# Side-chain replacements in an antibody Fv against a HigA antidote protein

The site on the Methylobacterium addiction module antidote protein, a member of the HigA family, posed a mixed chemical problem. Phenylalanines and methionines lay among charged side chains, amides and loop backbone, so a binder had to cover nonpolar surface without stranding polar groups away from water. All structures and binding outcomes described here came from prediction, and none was measured.

Target sequence: MSTVYRLENPCHPGGFLRRNIFEPNNLTVMGMASMLGITRQSLSDFLNEKTGLNAELAFRIEKAFGFNMEMMMEMQSRFDIALVRRREKKMQDELLARARSQPKKTGPQLVRTKPQIVASNRQRAAS

Starting Fv: VH: EVQLVQSGAEVKKPGASVKVSCKASGYTFIDHFMHWVRQAPGQGLEWIGYIILEGGYATYRRKFQGRVTMTADTSTSTVYMELSSLRSEDTAVYYCARDHEARRIGFAADYWGQGTLVTVSS VL: DVQVTQSPSSLSASVGDRVTITCRSSQSLLGVLNKYLLSWYLHKPGKAPQLLIYEASKRLSGVPDRFSGSGSGTDFTLTISSLQPEDFATYYCQQTYSTPFTFGQGTKVEIK

Binder residues are marked HC (heavy chain) or LC (light chain), and unmarked residues belong to the target. Numbering is sequential along each chain and follows no antibody scheme. Each round began from the best design so far, called the parent sequence.

## Round 1: HC p.Arg103Ser and LC p.Tyr97Arg

HC Arg103 in CDR-H3 hydrogen-bonded to Asn20 and lay against Pro24, while LC Tyr97 in CDR-L3 had no stable partner. The variant scored above the start and became the parent sequence. HC Ser103 made no lasting contact, but LC Arg97 hydrogen-bonded to the Lys63 backbone. That bond may have outweighed the losses, although neither replacement was tested alone.

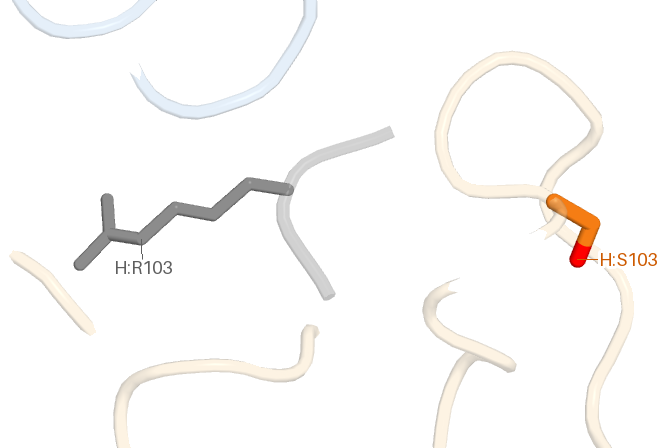
HC p.Arg103Ser is shown with the old binder overlaid on the new pose, the old side chain gray and the new orange; target residues, blue elsewhere, were too distant to draw. Here and below, any dashes link polar atoms that lie close in one sampled model; a bond that most other predictions lack is treated as absent in the text.

## Round 2: HC p.Ala58Gly and LC p.Arg97Tyr

HC Ala58 in CDR-H2 grazed Met71, and LC Arg97 held the Lys63 backbone. Predicted binding was weaker. HC Gly58 still grazed Met71, whereas LC Tyr97 only brushed Gly66. The lost hydrogen bond was the likelier cause, though glycine may also have loosened CDR-H2.

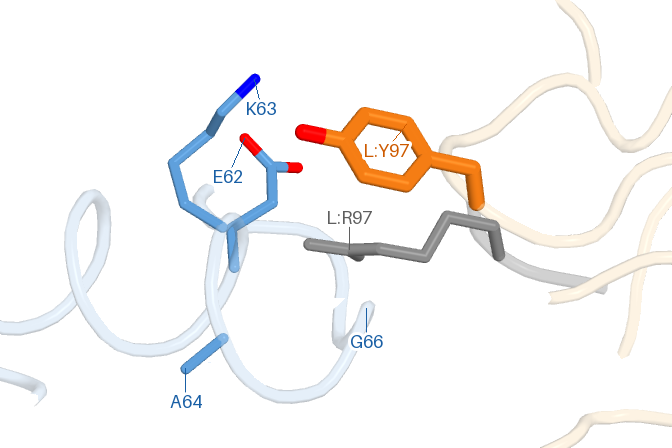
LC p.Arg97Tyr is shown beside Glu62, Lys63, Ala64 and Gly66.

## Round 3: HC p.Ala58Leu, HC p.Arg104Ile and HC p.Ile105Ser

In CDR-H3, HC Arg104 hydrogen-bonded to Asn20 and HC Ile105 rested on Ile21; HC Ala58 skimmed Met71. This design came out far behind in the prediction. HC Leu58 added nothing, HC Ile104 met Asn25, and HC Ser105 scarcely reached Ile21, Phe65 and Phe67. A small polar residue probably covered that nonpolar patch poorly.

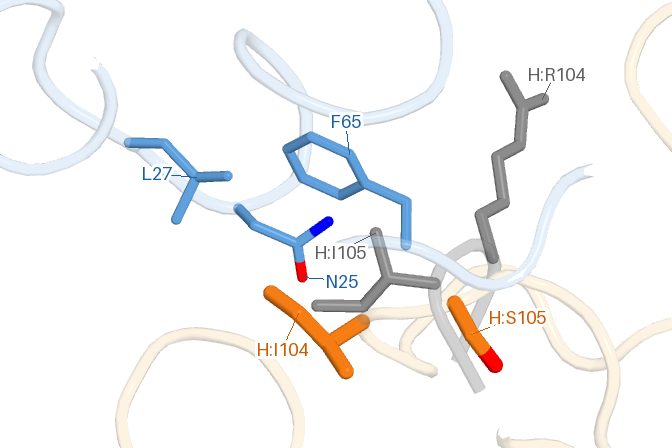
HC p.Arg104Ile and HC p.Ile105Ser appear with Asn25, Leu27 and Phe65, the old binder overlaid on the new pose.

## Round 4: HC p.Gly56Gln, HC p.Tyr57Leu and LC p.Arg97Gly

In CDR-H2, HC Gly56 brushed Arg78 and HC Tyr57 covered Met71, Glu74, Met75 and Arg78; LC Arg97 bonded to Lys63. The predicted effect was negative. HC Leu57 kept the same partners and HC Gln56 gained a backbone hydrogen bond to Arg78, but LC Gly97 lost contact. As in round 2, the missing Lys63 bond was a plausible cause.

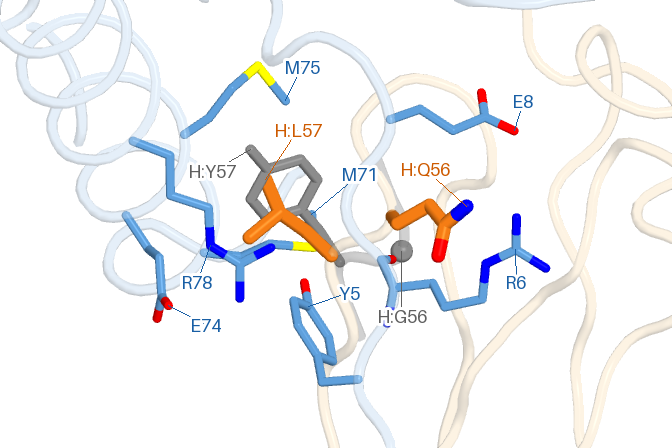
HC p.Tyr57Leu and HC p.Gly56Gln are drawn with neighbours including Met71, Glu74, Met75 and Arg78.

## Round 5: HC p.Gly55Leu and HC p.Phe107Met

HC Gly55 in CDR-H2 lightly touched Leu7 and Arg78, and HC Phe107 in CDR-H3 lay against Phe67. The pair scored below the parent sequence. HC Leu55 reached Cys11, Phe16 and Met75, and HC Met107 retained Phe67, so the contacts alone did not explain the decline.

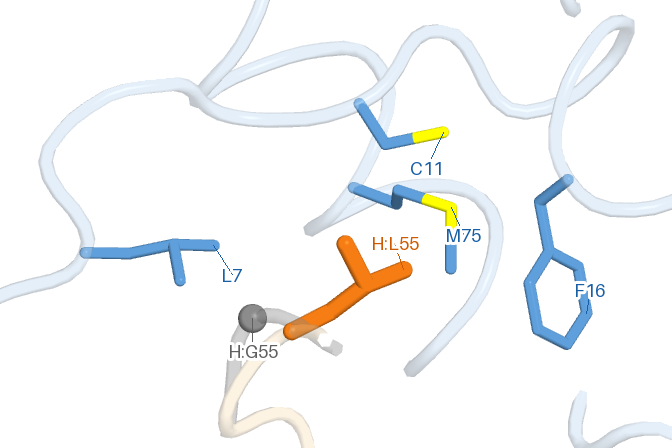
HC p.Gly55Leu is shown among Leu7, Cys11, Phe16 and Met75.

## Round 6: HC p.Tyr57Thr and LC p.Thr99Gln

HC Tyr57 spanned the helix face from Met71 to Arg78, while LC Thr99 in CDR-L3 grazed Gly66. Predicted binding was stronger, and both replacements were carried forward. HC Thr57 gave up only Met71, and LC Gln99 brushed Asn68. Meanwhile HC Tyr50 gained Met71, HC Ile52 gained Met75, and the HC Gly56 backbone bonded to Arg78. The smaller threonine may have let CDR-H2 settle closer.

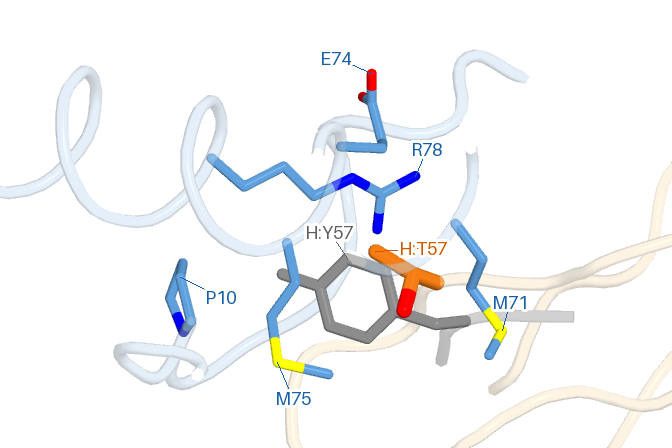
HC p.Tyr57Thr appears with Pro10, Met71, Glu74, Met75 and Arg78.

## Round 7: HC p.Phe33Trp, HC p.Thr59Val and HC p.Arg104Ser

HC Phe33 in CDR-H1 contacted Phe16 and Phe67, HC Thr59 in CDR-H2 contacted Asn68 and Met71, and HC Arg104 bonded to Asn20. The combination was predicted to be very harmful. HC Trp33 and HC Val59 kept those partners, but HC Ser104 had none, and the pose shifted, costing CDR-H2 contacts with Glu74, Met75 and Arg78. The bulkier indole may have displaced the Fv.

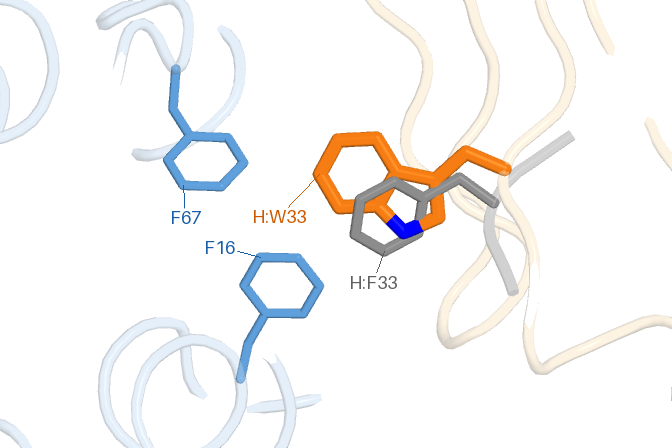
HC p.Phe33Trp is drawn with Phe16 and Phe67.

## Round 8: HC p.Phe33Glu, HC p.Gly55His and HC p.Thr59Gln

HC Phe33 sat against Phe16 and Phe67, the HC Gly55 backbone bonded to Arg78, and HC Thr59 touched Asn68 and Met71. The variant scored far below the parent sequence. In an altered pose, HC Glu33 had no stable contact, HC His55 met Cys11, and HC Gln59 kept its neighbours. A carboxylate, costly to strip of water, probably suited the aromatic patch poorly.

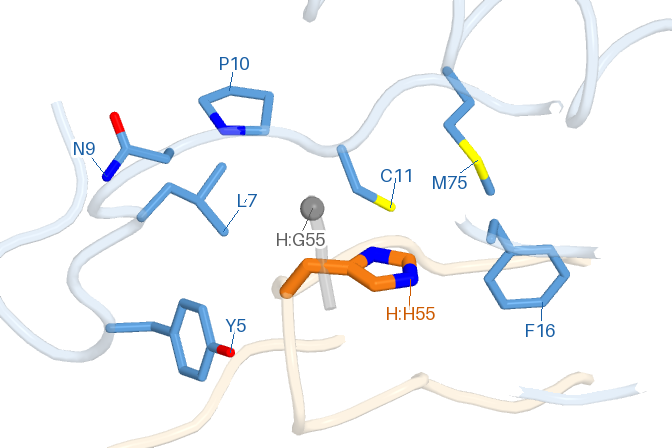
HC p.Gly55His is shown with surrounding residues including Cys11, Phe16 and Met75.

## Round 9: HC p.Ser103Tyr, HC p.Arg104Asn and HC p.Phe107Leu

HC Ser103 lacked a steady partner, HC Arg104 bonded to Asn20, and HC Phe107 covered Gly66 and Phe67. Predicted binding weakened. HC Tyr103 reached Asn20, but HC Asn104 and HC Leu107 both disengaged. The new contact apparently did not offset those losses.

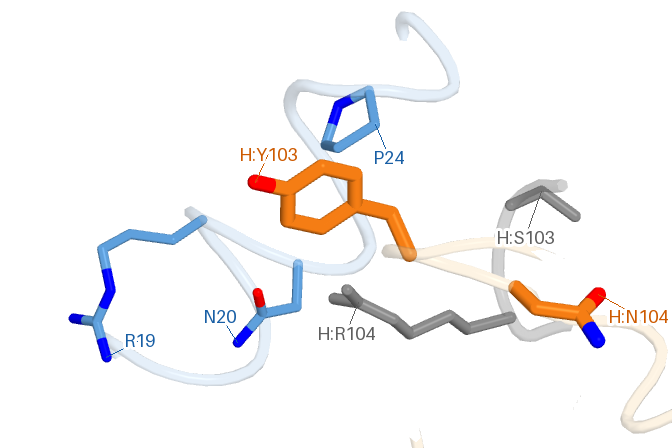
HC p.Ser103Tyr and HC p.Arg104Asn appear with Arg19, Asn20 and Pro24, the old binder overlaid on the new pose.

## Round 10: HC p.Tyr50Arg and LC p.Phe101Tyr

HC Tyr50 in CDR-H2 rested on Met71, and LC Phe101 in CDR-L3 skimmed Gly66. The predicted effect was strongly negative. LC Tyr101 behaved much as before, but HC Arg50 contacted Phe67 instead, and other HC contacts with Gly66, Met71 and Met75 disappeared. A charge within this nonpolar cluster probably disturbed its packing.

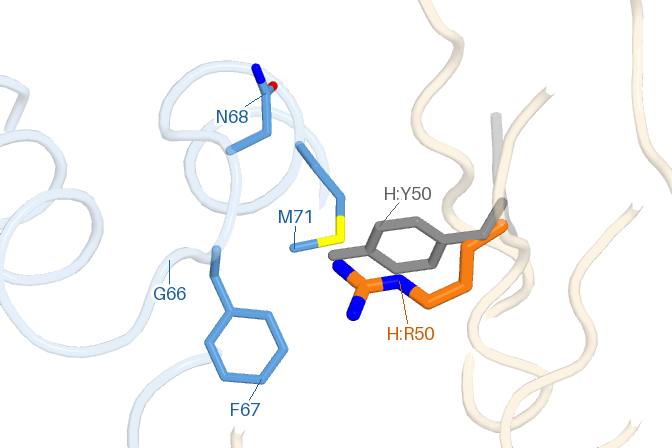
HC p.Tyr50Arg is shown near Gly66, Phe67, Asn68 and Met71.

## Round 11: HC p.Glu54Asp and HC p.Thr59Asn

HC Glu54 in CDR-H2 formed a salt bridge with Arg19 and touched Cys11; HC Thr59 met Asn68 and Met71. Predicted binding was much weaker. HC Asn59 kept its partners and HC Asp54 kept the bridge, but the Cys11 contact vanished, as did some CDR-H2 packing against Met75 and Arg78. The shorter acid may have pulled the loop out of place to reach Arg19.

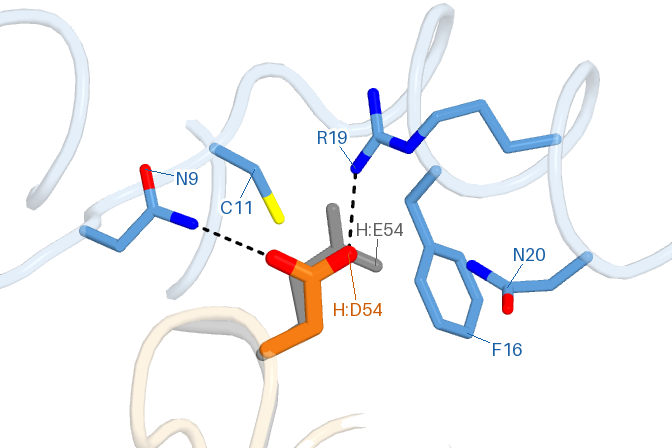
HC p.Glu54Asp is drawn with Asn9, Cys11, Phe16, Arg19 and Asn20.

## Round 12: HC p.Glu54Asp, HC p.Gly56Glu and LC p.Val32Ile

HC Glu54 engaged Arg19 and Cys11, the HC Gly56 backbone bonded to Arg78, and LC Val32 in CDR-L1 nestled against Met35, Ala64 and Phe65. The design came out behind in the prediction. HC Glu56 preserved the backbone bond, LC Ile32 lost Met35, and HC Asp54 again kept Arg19 but lost Cys11. The repeat suggested that the acid's length mattered as well as its charge.

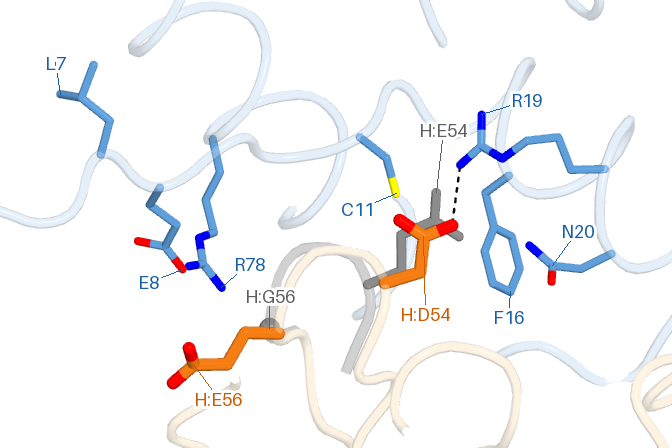
HC p.Glu54Asp and HC p.Gly56Glu appear with residues including Cys11, Arg19 and Arg78.

## Round 13: HC p.Phe33Leu and HC p.Phe107Gly

Both original rings touched Phe67, with HC Phe33 also meeting Phe16 and HC Phe107 meeting Gly66. Their replacement was predicted to be harmful. Neither new residue held a contact, the pose moved, and HC Arg104 left Asn20. The smaller residues probably could not fill the space around Phe67.

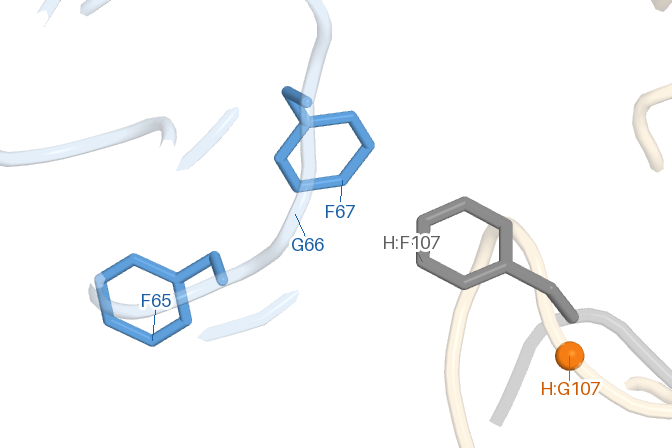
HC p.Phe107Gly is shown beside Phe65, Gly66 and Phe67.

## Round 14: HC p.Tyr50Phe, LC p.Gly31Asn and LC p.Asn34Gly

HC Tyr50 lay on Met71, while LC Gly31 and LC Asn34 in CDR-L1 had no lasting contacts. The variant came out ahead in the prediction and became the parent sequence. HC Phe50 kept Met71, and both LC positions stayed unengaged. In CDR-H3, HC Ile105 gained Phe65 and Phe67 and HC Ser103 gained Pro24, although HC Arg104 released Asn20. Removing a hydroxyl beside nonpolar surface may have helped, as may a reshaped CDR-L1.

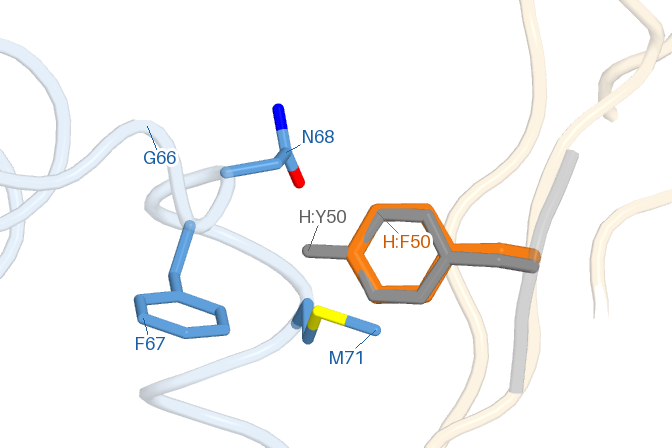
HC p.Tyr50Phe is drawn with Gly66, Phe67, Asn68 and Met71.

## Round 15: HC p.Ile52Gln and HC p.Ala58Ile

HC Ile52 in CDR-H2 sat among Phe16, Phe67, Met71 and Met75, and HC Ala58 grazed Met71. The pair scored far below the parent sequence. HC Gln52 retained only Phe16, HC Ile58 made no stable contact, and the Fv shifted, breaking the HC Gly55 bond to Arg78. An amide was probably too polar for this hydrophobic centre.

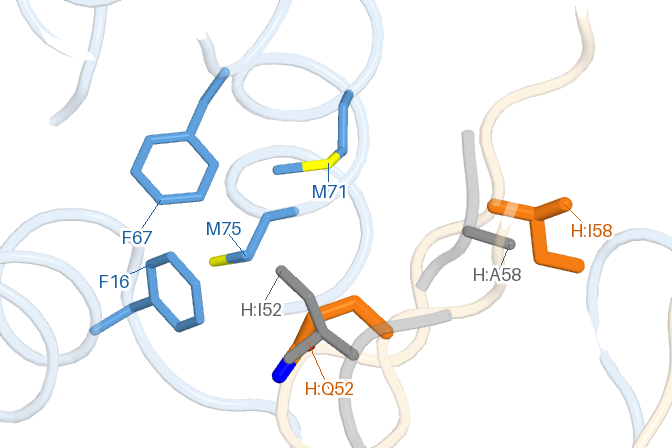
HC p.Ile52Gln and HC p.Ala58Ile appear with Phe16, Phe67, Met71 and Met75.

## Round 16: HC p.Ile52Leu, HC p.Thr57Val and HC p.Ser103Arg

HC Ile52 occupied the hydrophobic centre, HC Thr57 touched Glu74 and Met75, and HC Ser103 met Pro24 and made a backbone hydrogen bond to Asn25. The predicted effect was negative. HC Val57 added Met71 and Arg78 and HC Arg103 added Asn20, but HC Leu52 lost Met75. Isoleucine's branching may have fitted better, though the contacts did not settle the cause.

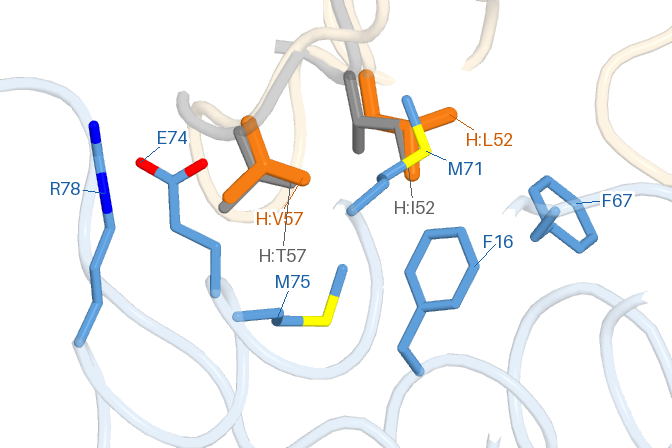
HC p.Ile52Leu and HC p.Thr57Val are shown with Phe16, Phe67, Met71, Glu74, Met75 and Arg78.

## Round 17: HC p.Phe107Arg and LC p.Arg97Leu

HC Phe107 covered Gly66 and Phe67, and LC Arg97 bonded to the Lys63 backbone. Predicted binding was weaker. HC Arg107 only grazed Phe67, and LC Leu97 only brushed Gly66. Loss of ring packing and of a hydrogen-bond donor could each have contributed.

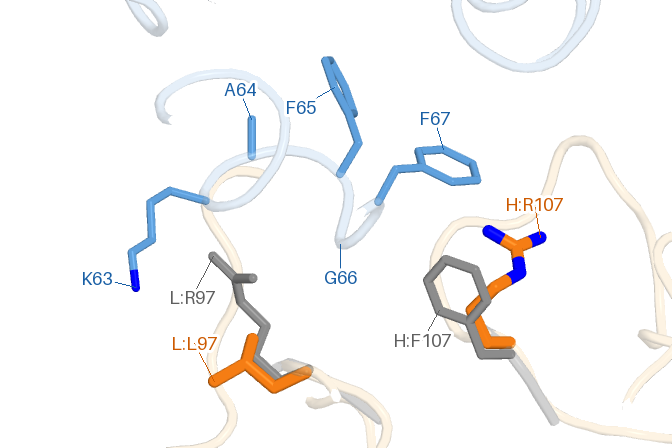
HC p.Phe107Arg and LC p.Arg97Leu are drawn with the stretch from Lys63 to Phe67.

## The resulting design and what the target favored

The round 14 design was the best overall and came out far ahead of the start in the prediction, with a confidently modelled interface. It carried HC p.Tyr50Phe, HC p.Tyr57Thr, HC p.Arg103Ser, LC p.Gly31Asn, LC p.Asn34Gly, LC p.Tyr97Arg and LC p.Thr99Gln.

Final Fv: VH: EVQLVQSGAEVKKPGASVKVSCKASGYTFIDHFMHWVRQAPGQGLEWIGFIILEGGTATYRRKFQGRVTMTADTSTSTVYMELSSLRSEDTAVYYCARDHEASRIGFAADYWGQGTLVTVSS VL: DVQVTQSPSSLSASVGDRVTITCRSSQSLLNVLGKYLLSWYLHKPGKAPQLLIYEASKRLSGVPDRFSGSGSGTDFTLTISSLQPEDFATYYCQQTRSQPFTFGQGTKVEIK

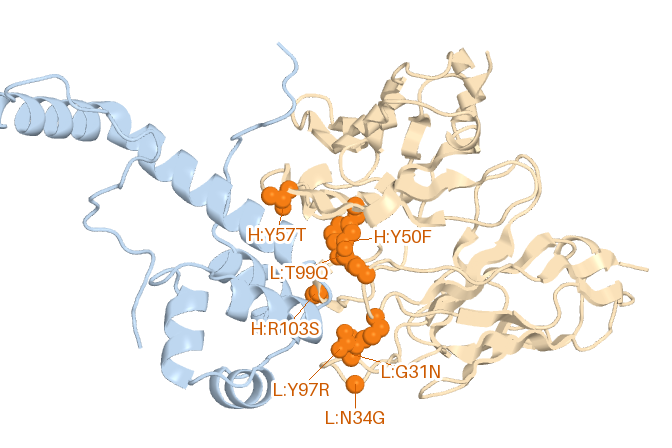
The whole final complex is shown with the target pale blue, the binder pale orange and side chains that differ from the start as orange spheres.

Because replacements always came in groups, preferences at single positions remained inferences. The predictions favored a closely fitted nonpolar core over Phe16, Phe67, Met71 and Met75, built from HC Phe33, HC Phe50, HC Ile52 and HC Phe107. HC Ile105 extended it to Ile21 and Phe65, and LC Val32 and LC Leu33 covered the flank near Met35 and Leu27.

Around that core, the predictions favored long polar side chains: HC Glu54 for Arg19, LC Arg97 for the Lys63 backbone and, less certainly, LC Gln99 for the Gly66 backbone. Compact residues fared best elsewhere, with HC Gly55 and HC Gly56 offering backbone to Arg78, HC Thr57 and HC Thr59 lining the methionine-bearing helix, and HC Ser103 beside Pro24.

Designs scored lower when they put charged or polar groups into the core, resized HC Phe33 or HC Phe107, shortened HC Glu54 or removed LC Arg97. Extra contacts at the rim did not make up for those changes in the predictions.